# Designing a minibinder against a YdhG-like domain

An arginine stands out in the binding site of this YdhG-like domain-containing protein from Bacteroidota. It projects from a strand, offering a positive charge and a long side chain to a binder on a surface rich in tyrosines and short loops.

The target sequence is: MASTNKTTETEVSVSDFIDSFVSSERKKKESFQLIDLMSEWSGFEAKMWGPSIIGFGRYHYKYDSGHEGEMPLIGFSPRKAAFSLYVYTESEANKLLLDQLGKFKMGKACIYVNKLEDINLPVLEKLCKGTMGNLNRRGC

The starting minibinder, 86 residues long, is: SPFEGLTRAQAYKIVMELIDLAIERGVFFSLRAVYGLEQLVLKASDEDIAKAFEEVVEEILQIVREQKPGEEGERIKQEIYRFLYQ

In silico complex, binder last:
């Protein structure tokens, strides 16, 4: 069986997604701002991962159960109520950065932000770079 | 099934709206969860859209129950049903 390096991200235009599915003009502007920032911070172009996730970079994972796949290193989704930011992995350094990030809500591995002005973008940069560093060490 | 006749485009739009409804009520979805839920509908055959959509609804409800036990989760579940059957 041939091993493939086939990426799981889609070739759908990220700008077409934003123009079609984000109704708020503020959220459109902020989405393009996040794309520019995350592309600069990661060194990767934005790609659609499925129908609603904008992702940057790629890492391979394999669980003890044998399940494996690929995911972006960092990304976001412009949801109706908030931005879902996929920028966090557990580490002591990242925990300290959360205290400085600003106004957000957080689940296990996702961060919800109502507007970008609610958070400290230089801290978000450190969080993104820390997370990518963690994933690259663990996955490679 | 109450979802027979649902097109792929309709199912996908409703899935996005259900996820948003749950997020507004404080439910958290990981990147893998969102991706998986949306792919269930997008990869289903035309004949299986209704079944795939029912699977997505059940998975969303399970995520809600796990994060919002008791009365709060029950209220969110009833809001989801109201949204689906209006």
């Amino acid at each position: 069986m041939a091993s493939t390096n086939k990426t799981t991200e889609t070739e759908v235009s990220v700008s077409d997604f934003i123009d079609s599915f984000v109704s708020s003009e503020r959220k459109k502007k902020e989405s393009f701002q996040l794309i520019d920032l995350m592309s600069e911070w990661s060194g990767f172009e934005a790609k659609m991962w499925g129908p609603s996730i904008i992702g940057f970079g790629r890492y391979h994972y394999k669980y003890d159960s044998g399940h494996e796949g690929e995911m972006p290193l960092i990304g976001f989704s412009p949801r109706k109520a908030a931005f879902s930011l996929y920028v966090y992995t557990e580490s002591e350094a990242n925990k300290l950065l959360l205290d400085q990030l600003g106004k957000f809500k957080m689940g296990k591995a996702c961060i919800y932000v109502n507007k970008l002005e609610d958070i400290n973008l230089p801290v978000l940069e450190k969080l993104c770079k820390g997370t990518m560093g963690n994933l690259n060490r663990r996955g490679c | 099934s109450p979802f027979e006749g649902l097109t792929r485009a309709q199912a996908y739009k409703i899935v996005m709206e259900l996820i948003d409804l749950a997020i507004e009520r404080g439910v958290f979805f990981s990147l893998r969860a969102v991706y998986g839920l949306e792919q269930l509908v997008l990869k289903a055959s035309d004949e299986d859209i209704a079944k795939a959509f029912e699977e997505v609804v059940e998975e969303i409800l399970q995520i809600v129950r796990e994060q919002k036990p008791g009365e709060e989760g029950e209220r969110i579940k009833q809001e989801i049903y109201r949204f689906l059957y209006q």

All structures and outcomes here are computed rather than measured, with each effect judged by comparing predicted interfaces.

The binder presents two helices and the loop between them. Helix 1 runs past the target's arginine, Arg79, the loop lies against the target's Tyr112, and helix 2 covers the surface around the target's Ile53 and Met71. Each variant is compared with the baseline, meaning the best design so far.

## The charged contacts at the target's Arg79

The mutation D20I, in helix 1, is predicted to be highly damaging. The binder's Asp20 forms a salt bridge with the target's Arg79 and rests against Lys80 beside it. Isoleucine has no charge to offer this basic patch, which may be why the variant cannot be placed reliably on the target.

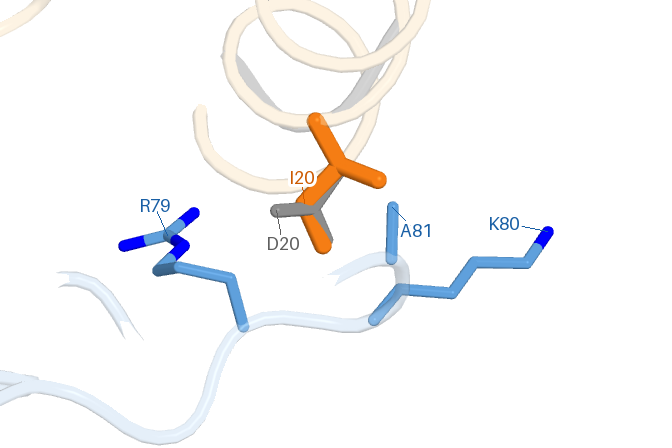
D20I is overlaid on the baseline pose, with the old side chain in gray, the new one in orange, and the target's Arg79, Lys80 and Ala81 in blue. Here and below, any dashes link polar atoms that lie close in one sampled model; the text follows the consensus of the predictions, so the two can differ.

With E38R, in helix 2, predicted binding is much weaker. The binder's Glu38 touches the target's Pro51, hydrogen-bonds to its Ser52 and pairs with its Arg79. No dependable complex emerges after the charge reversal, plausibly because the two arginines would repel each other.

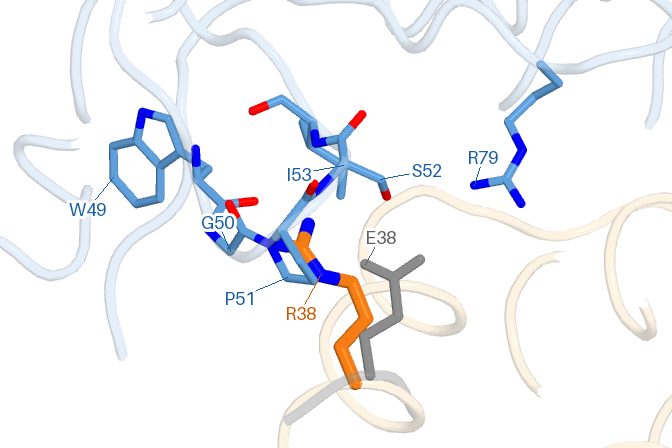
E38R is overlaid on the baseline pose near the target's Pro51, Ser52 and Arg79.

## The connecting loop and its flanking helices

F28I, in the binder's loop, is predicted to be very harmful. Phe28 lies against the target's Lys105, Met106, Gly107, Cys110 and Tyr112. With isoleucine the binder's placement becomes uncertain, suggesting that a smaller, branched side chain cannot cover this patch as a flat ring does.

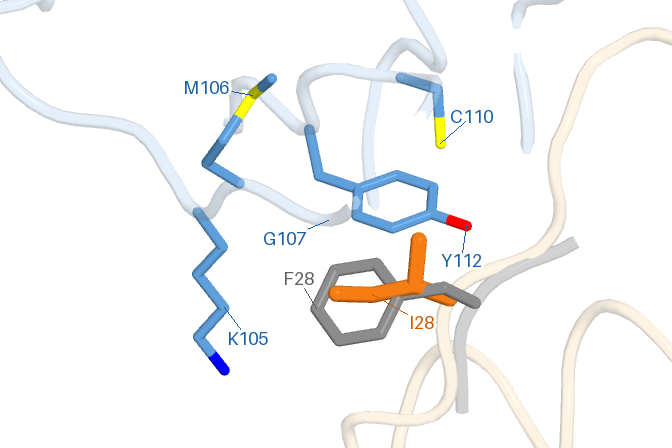
F28I is shown with the target's Lys105, Met106, Gly107, Cys110 and Tyr112.

Combining D20Q with the loop mutation S30T also makes predicted binding far weaker. Glutamine removes the charge that pairs with the target's Arg79, while threonine enlarges a serine that only grazes the target's Tyr86. The variant has no trustworthy docked structure, and this comparison cannot separate the two effects.

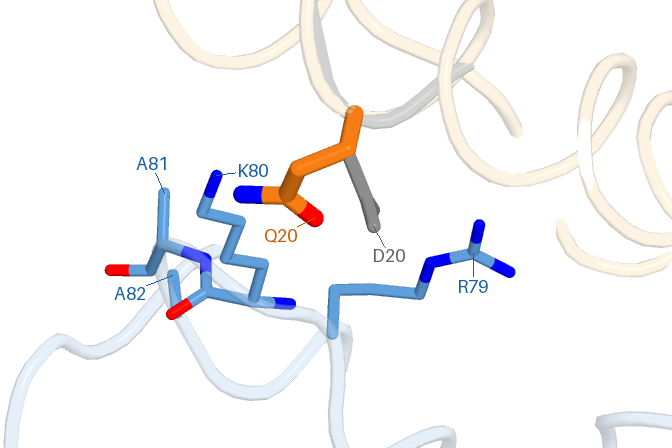
D20Q is overlaid on the baseline pose beside the target's Arg79, Lys80, Ala81 and Ala82.

L31V and R32K, together at the start of helix 2, are predicted to be severely damaging. The binder's Leu31 nestles among the target's Ile53, Met71, Pro72 and Tyr86, and the binder's Arg32 lies along the target's Tyr61 and Tyr63. Both mutations look conservative, yet the resulting complex is too uncertain for its contacts to be read.

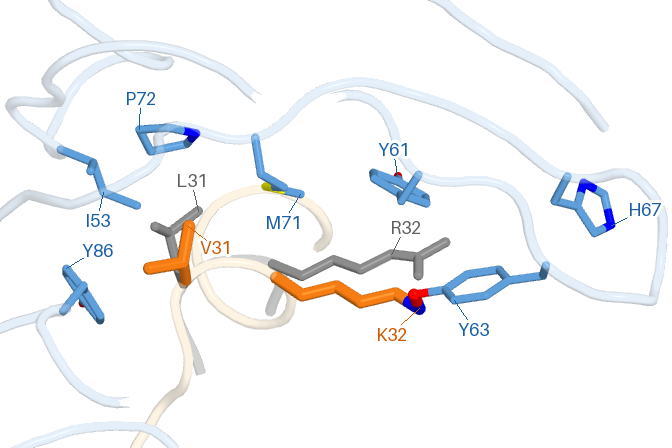
L31V and R32K are shown with the target's Ile53, Tyr61, Tyr63, Met71, Pro72 and Tyr86.

R32K alone is predicted to be harmless. Like arginine, lysine lies against the target's Tyr61 and Tyr63 and hydrogen-bonds to the latter, and it also reaches the target's Met71. Either long, basic side chain seems to serve, which points to valine as the likely problem in the preceding pair. The starting design remains the baseline.

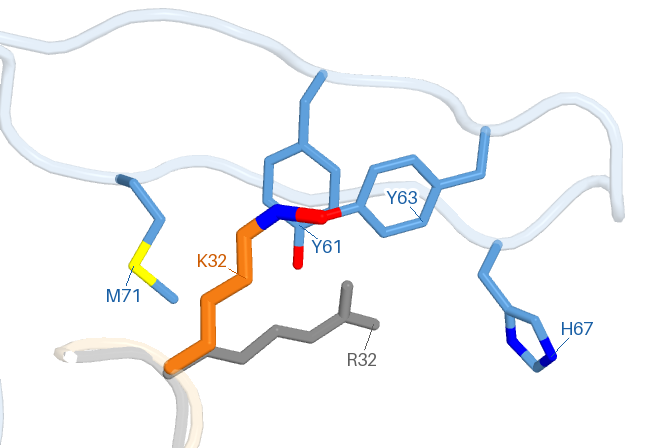
R32K is shown with the target's Tyr61, Tyr63, His67 and Met71.

V34D, in helix 2, leaves predicted binding about the same. Aspartate keeps valine's contact with the target's Ile53, and adds a salt bridge to its Arg79 and a hydrogen bond to its Tyr86. Elsewhere, the binder's Ile23 gains the target's Ala81, but the binder's Val27 loses a backbone hydrogen bond to the target's Tyr112. That loss, or the cost of stripping water from a charge, may offset the gains. The mutation is not kept.

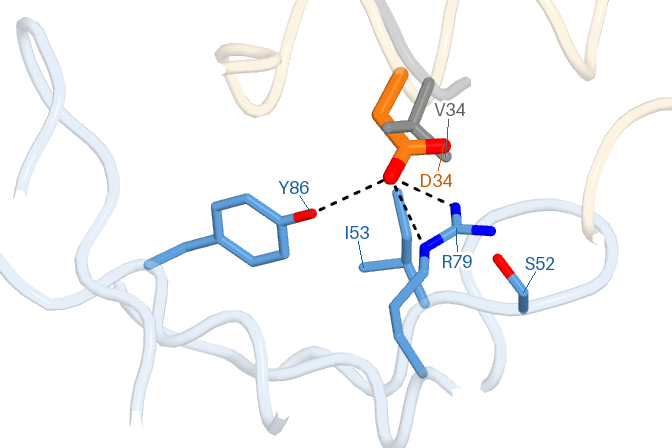
V34D is shown among the target's Ser52, Ile53, Arg79 and Tyr86.

The charge reversal E24K, in helix 1, is predicted to be tolerated. The binder's Glu24 touches the target's Ala81, whereas lysine hardly reaches it and the binder's Ile23 picks up the contact. With no salt bridge at stake, charge appears to matter little here, and the baseline is unchanged.

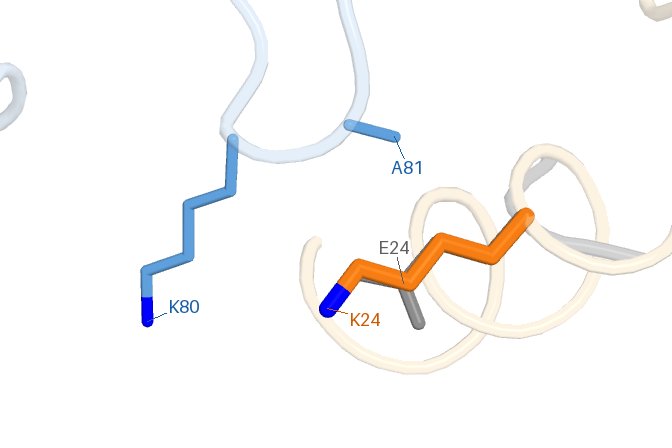
E24K is shown beside the target's Lys80 and Ala81.

Pairing L31M with R32K is predicted to be advantageous, and both mutations enter the baseline. Methionine meets the same target residues as leucine (Ile53, Met71, Pro72 and Tyr86), while lysine behaves as it does alone. Since R32K by itself changes little, the gain probably comes from L31M. Its flexible, unbranched chain may fit more comfortably, although the contacts reveal no difference.

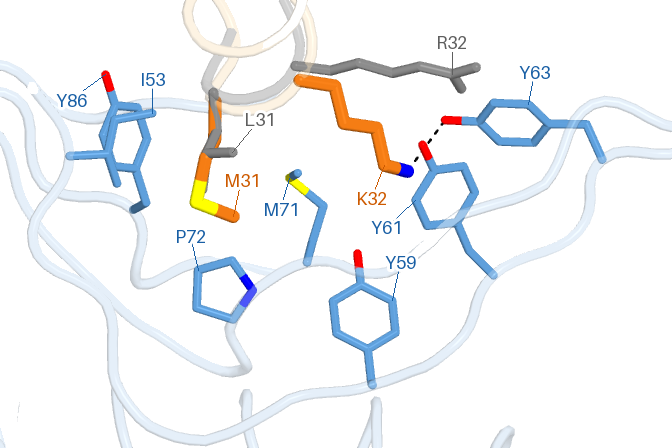
L31M and R32K are shown with the target's Ile53, Tyr61, Tyr63, Met71, Pro72 and Tyr86.

On this new baseline, D20Q alone is predicted to be very harmful. Without the aspartate that pairs with the target's Arg79, the binder finds no well-defined position. Polarity alone seems insufficient, and this mutation could account for the earlier result with S30T.

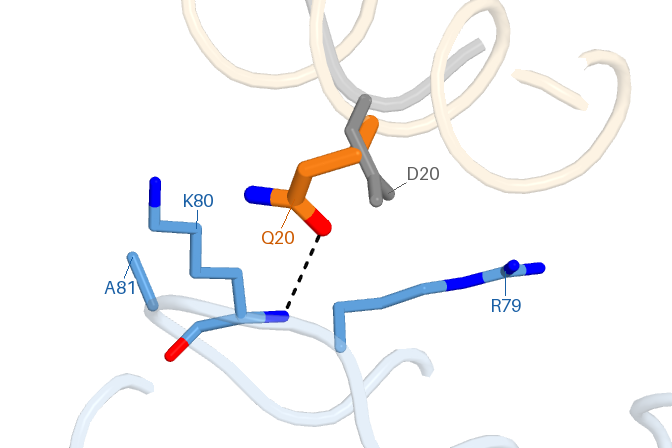
D20Q is shown with the target's Arg79, Lys80 and Ala81.

M31D makes little difference to predicted binding. Aspartate retains the target's Met71 and Tyr86 as neighbors but loses its Ile53 and Pro72. The contacts do not explain why this costs so little, and the result argues against a simple need for hydrophobic bulk. The binder's Met31 stays.

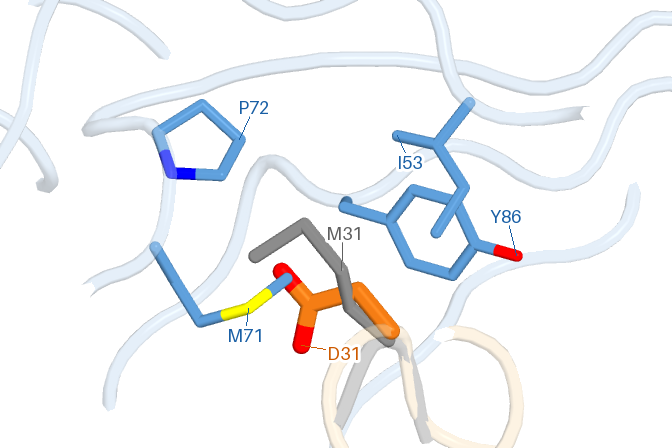
M31D is shown with the target's Ile53, Met71, Pro72 and Tyr86.

## Around the target's Pro51 loop

Predicted binding is stronger with Y12L, in helix 1, which joins the baseline. Before the mutation, the binder's Tyr12 leans on the target's Pro51 and hydrogen-bonds to its backbone. Leucine keeps only the nonpolar contact. The hydrogen bond thus appears dispensable, and a compact aliphatic group may sit better against the proline ring.

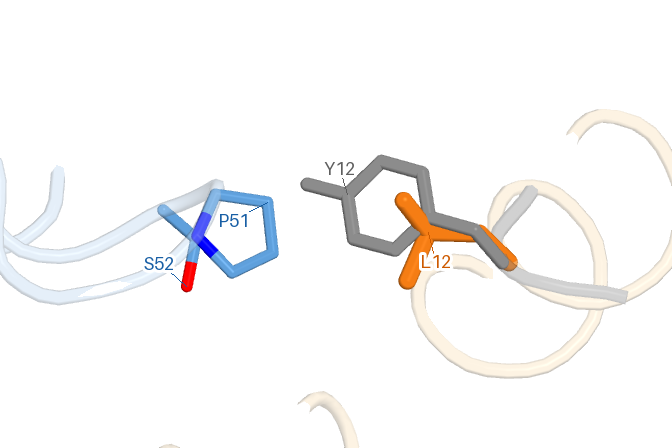
Y12L is shown beside the target's Pro51 and Ser52.

E38F is predicted to be strongly damaging. Phenylalanine spreads over the target's Gly50, Pro51, Ser52 and Ile53, but gives up glutamate's hydrogen bond to Ser52 and salt bridge to Arg79. The binder's Met16 gains the target's Pro51, while the binder's Ile19 loses the target's Arg79. Added nonpolar contact apparently cannot replace the polar interactions.

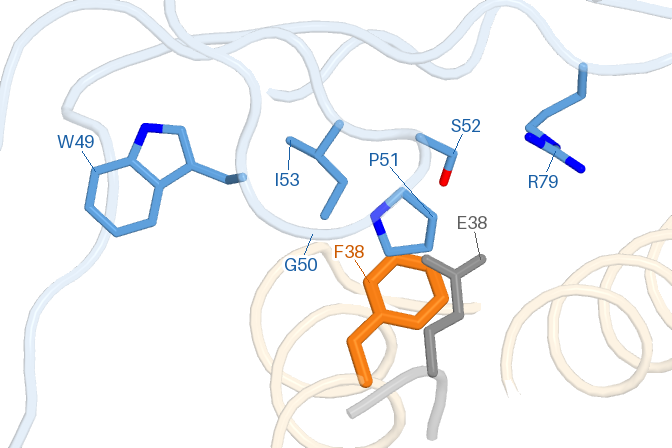
E38F is shown with the target's Trp49, Gly50, Pro51, Ser52, Ile53 and Arg79.

S30I together with E38L gives far weaker predicted binding. The binder's Ser30 only brushes the target's Tyr86 and Ala109, whereas the binder's Glu38 makes polar bonds that leucine cannot. No reliable arrangement is found. Losing glutamate is a plausible cause, given the other variants at that position, but isoleucine may contribute.

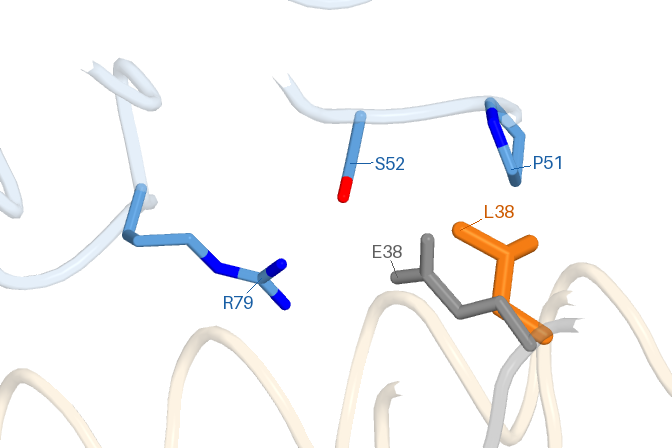
E38L is overlaid on the baseline pose near the target's Pro51, Ser52 and Arg79.

## The surface from Arg79 to Tyr112 on the target

M16Q, in helix 1, is predicted to be helpful and is carried forward. Glutamine preserves the backbone hydrogen bond to the target's Arg79 and drops methionine's contact with the target's Phe21. Meanwhile, the binder's Asp20 and Ile23 both gain contact with the target's Ala81, so the benefit may lie in how the helix settles.

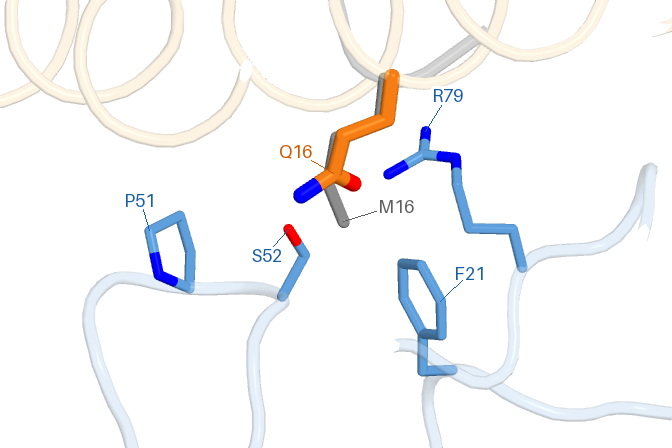
M16Q is shown with the target's Phe21, Pro51, Ser52 and Arg79.

V34L is predicted to be harmless. Leucine touches the target's Ile53 just as valine does. Nearby, the target's Arg79 trades packing against the binder's Ile19 and Asp20 for packing against its Ile23, and Asp20 loses the target's Ala81. These shifts seem to balance, and valine is retained.

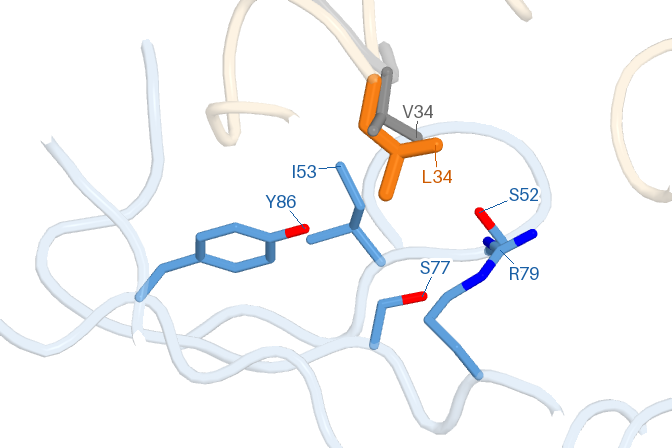
V34L is shown among the target's Ser52, Ile53, Ser77, Arg79 and Tyr86.

Predicted binding falls sharply with I23E, in helix 1. The binder's Ile23 contacts the target's Ala81 and Tyr112, but glutamate keeps only the tyrosine. Although the binder's Gln16 gains a hydrogen bond to the target's Arg79, packing is lost between binder Leu12 and target Pro51, and between binder Asp20 and target Arg79 and Ala81. A charge in this nonpolar spot probably unsettles the helix.

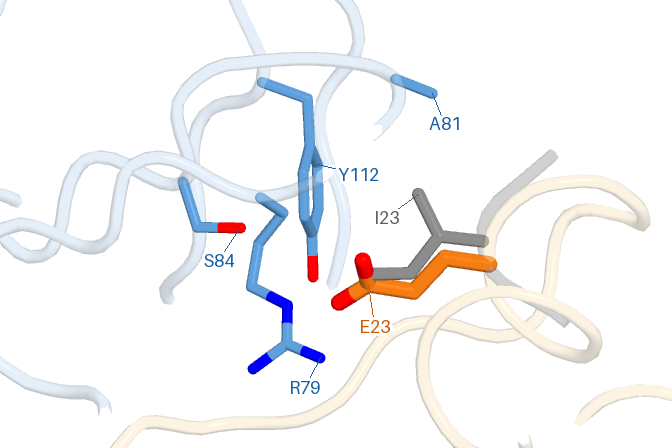
I23E is shown with the target's Arg79, Ala81, Ser84 and Tyr112.

D20N combined with Q39Y, in helix 2, is predicted to be harmful, though less so than the other replacements of Asp20. Asparagine stays against the target's Lys80 and Ala81 and hydrogen-bonds to the Ala81 backbone, but loses the salt bridge to the target's Arg79. The binder's Gln39 skims the target's Gly50 and Pro51, while tyrosine there finds no lasting partner.

Elsewhere, binder Glu17 pairs with target Lys80, and binder Glu38 regains a salt bridge to Arg79 that the current baseline lacks. Binder Gln16 exchanges its backbone bond to Arg79 for contact with target Phe21, and binder Glu24 loses target Ala81. The missing aspartate charge is the likelier cause of the decline, but neither mutation is tested alone.

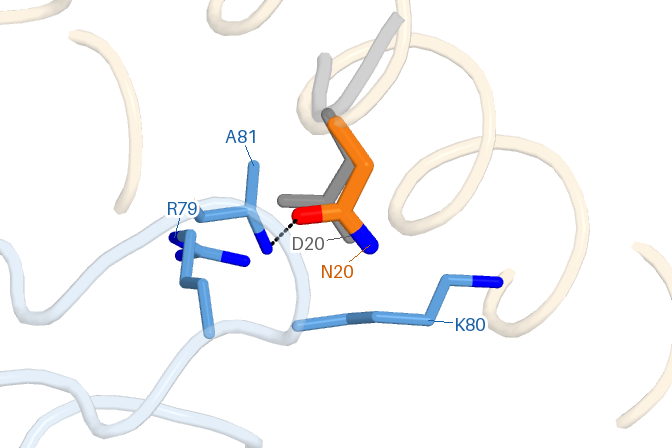
D20N is shown with the target's Arg79, Lys80 and Ala81.

S30F, in the binder's loop, is predicted to be highly damaging. Serine scarcely meets the target's Tyr86 and Ala109, whereas phenylalanine presses against its Lys108 and Ala109. Binder Gln16 also gains target Phe21, and binder Asp20 loses target Ala81. These changes do not readily explain so large a loss, though the ring may strain the loop.

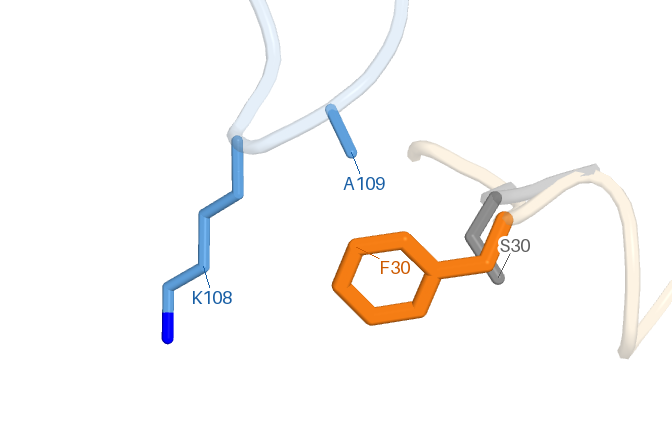
S30F is shown beside the target's Lys108 and Ala109.

## The interface as a whole

The best design carries Y12L, M16Q, L31M and R32K. Its interface is modelled with confidence, and its predicted binding is far stronger than that of the starting design.

Its sequence is: SPFEGLTRAQALKIVQELIDLAIERGVFFSMKAVYGLEQLVLKASDEDIAKAFEEVVEEILQIVREQKPGEEGERIKQEIYRFLYQ

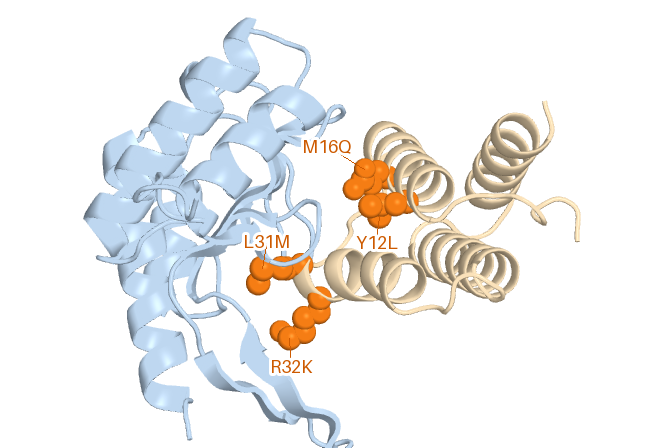
The whole complex is shown with the target in pale blue, the binder in pale orange, and the side chains changed by Y12L, M16Q, L31M and R32K as orange spheres.

The predictions favor a binder that places Asp20 against the target's Arg79 and Glu38 against the target's Ser52, within reach of the same arginine. They also favor an aromatic ring at binder position 28 and a nonpolar side chain at 23, both beside the target's Tyr112, which the binder's loop holds through backbone hydrogen bonds. The binder's Tyr35 and Leu42 add contact along the target's Pro51 loop, but their preferences are untested.

Around these anchors, the preferred binder residues are leucine at 12, glutamine at 16 and methionine at 31, where aspartate does about as well. Position 32 accepts lysine or arginine, 24 accepts either charge, and 34 accepts valine, leucine or aspartate. The predictions argue against removing the acid at 20 or 38, adding one at 23, replacing the ring at 28 with isoleucine, placing a bulky ring at 30 and, probably, using valine at 31.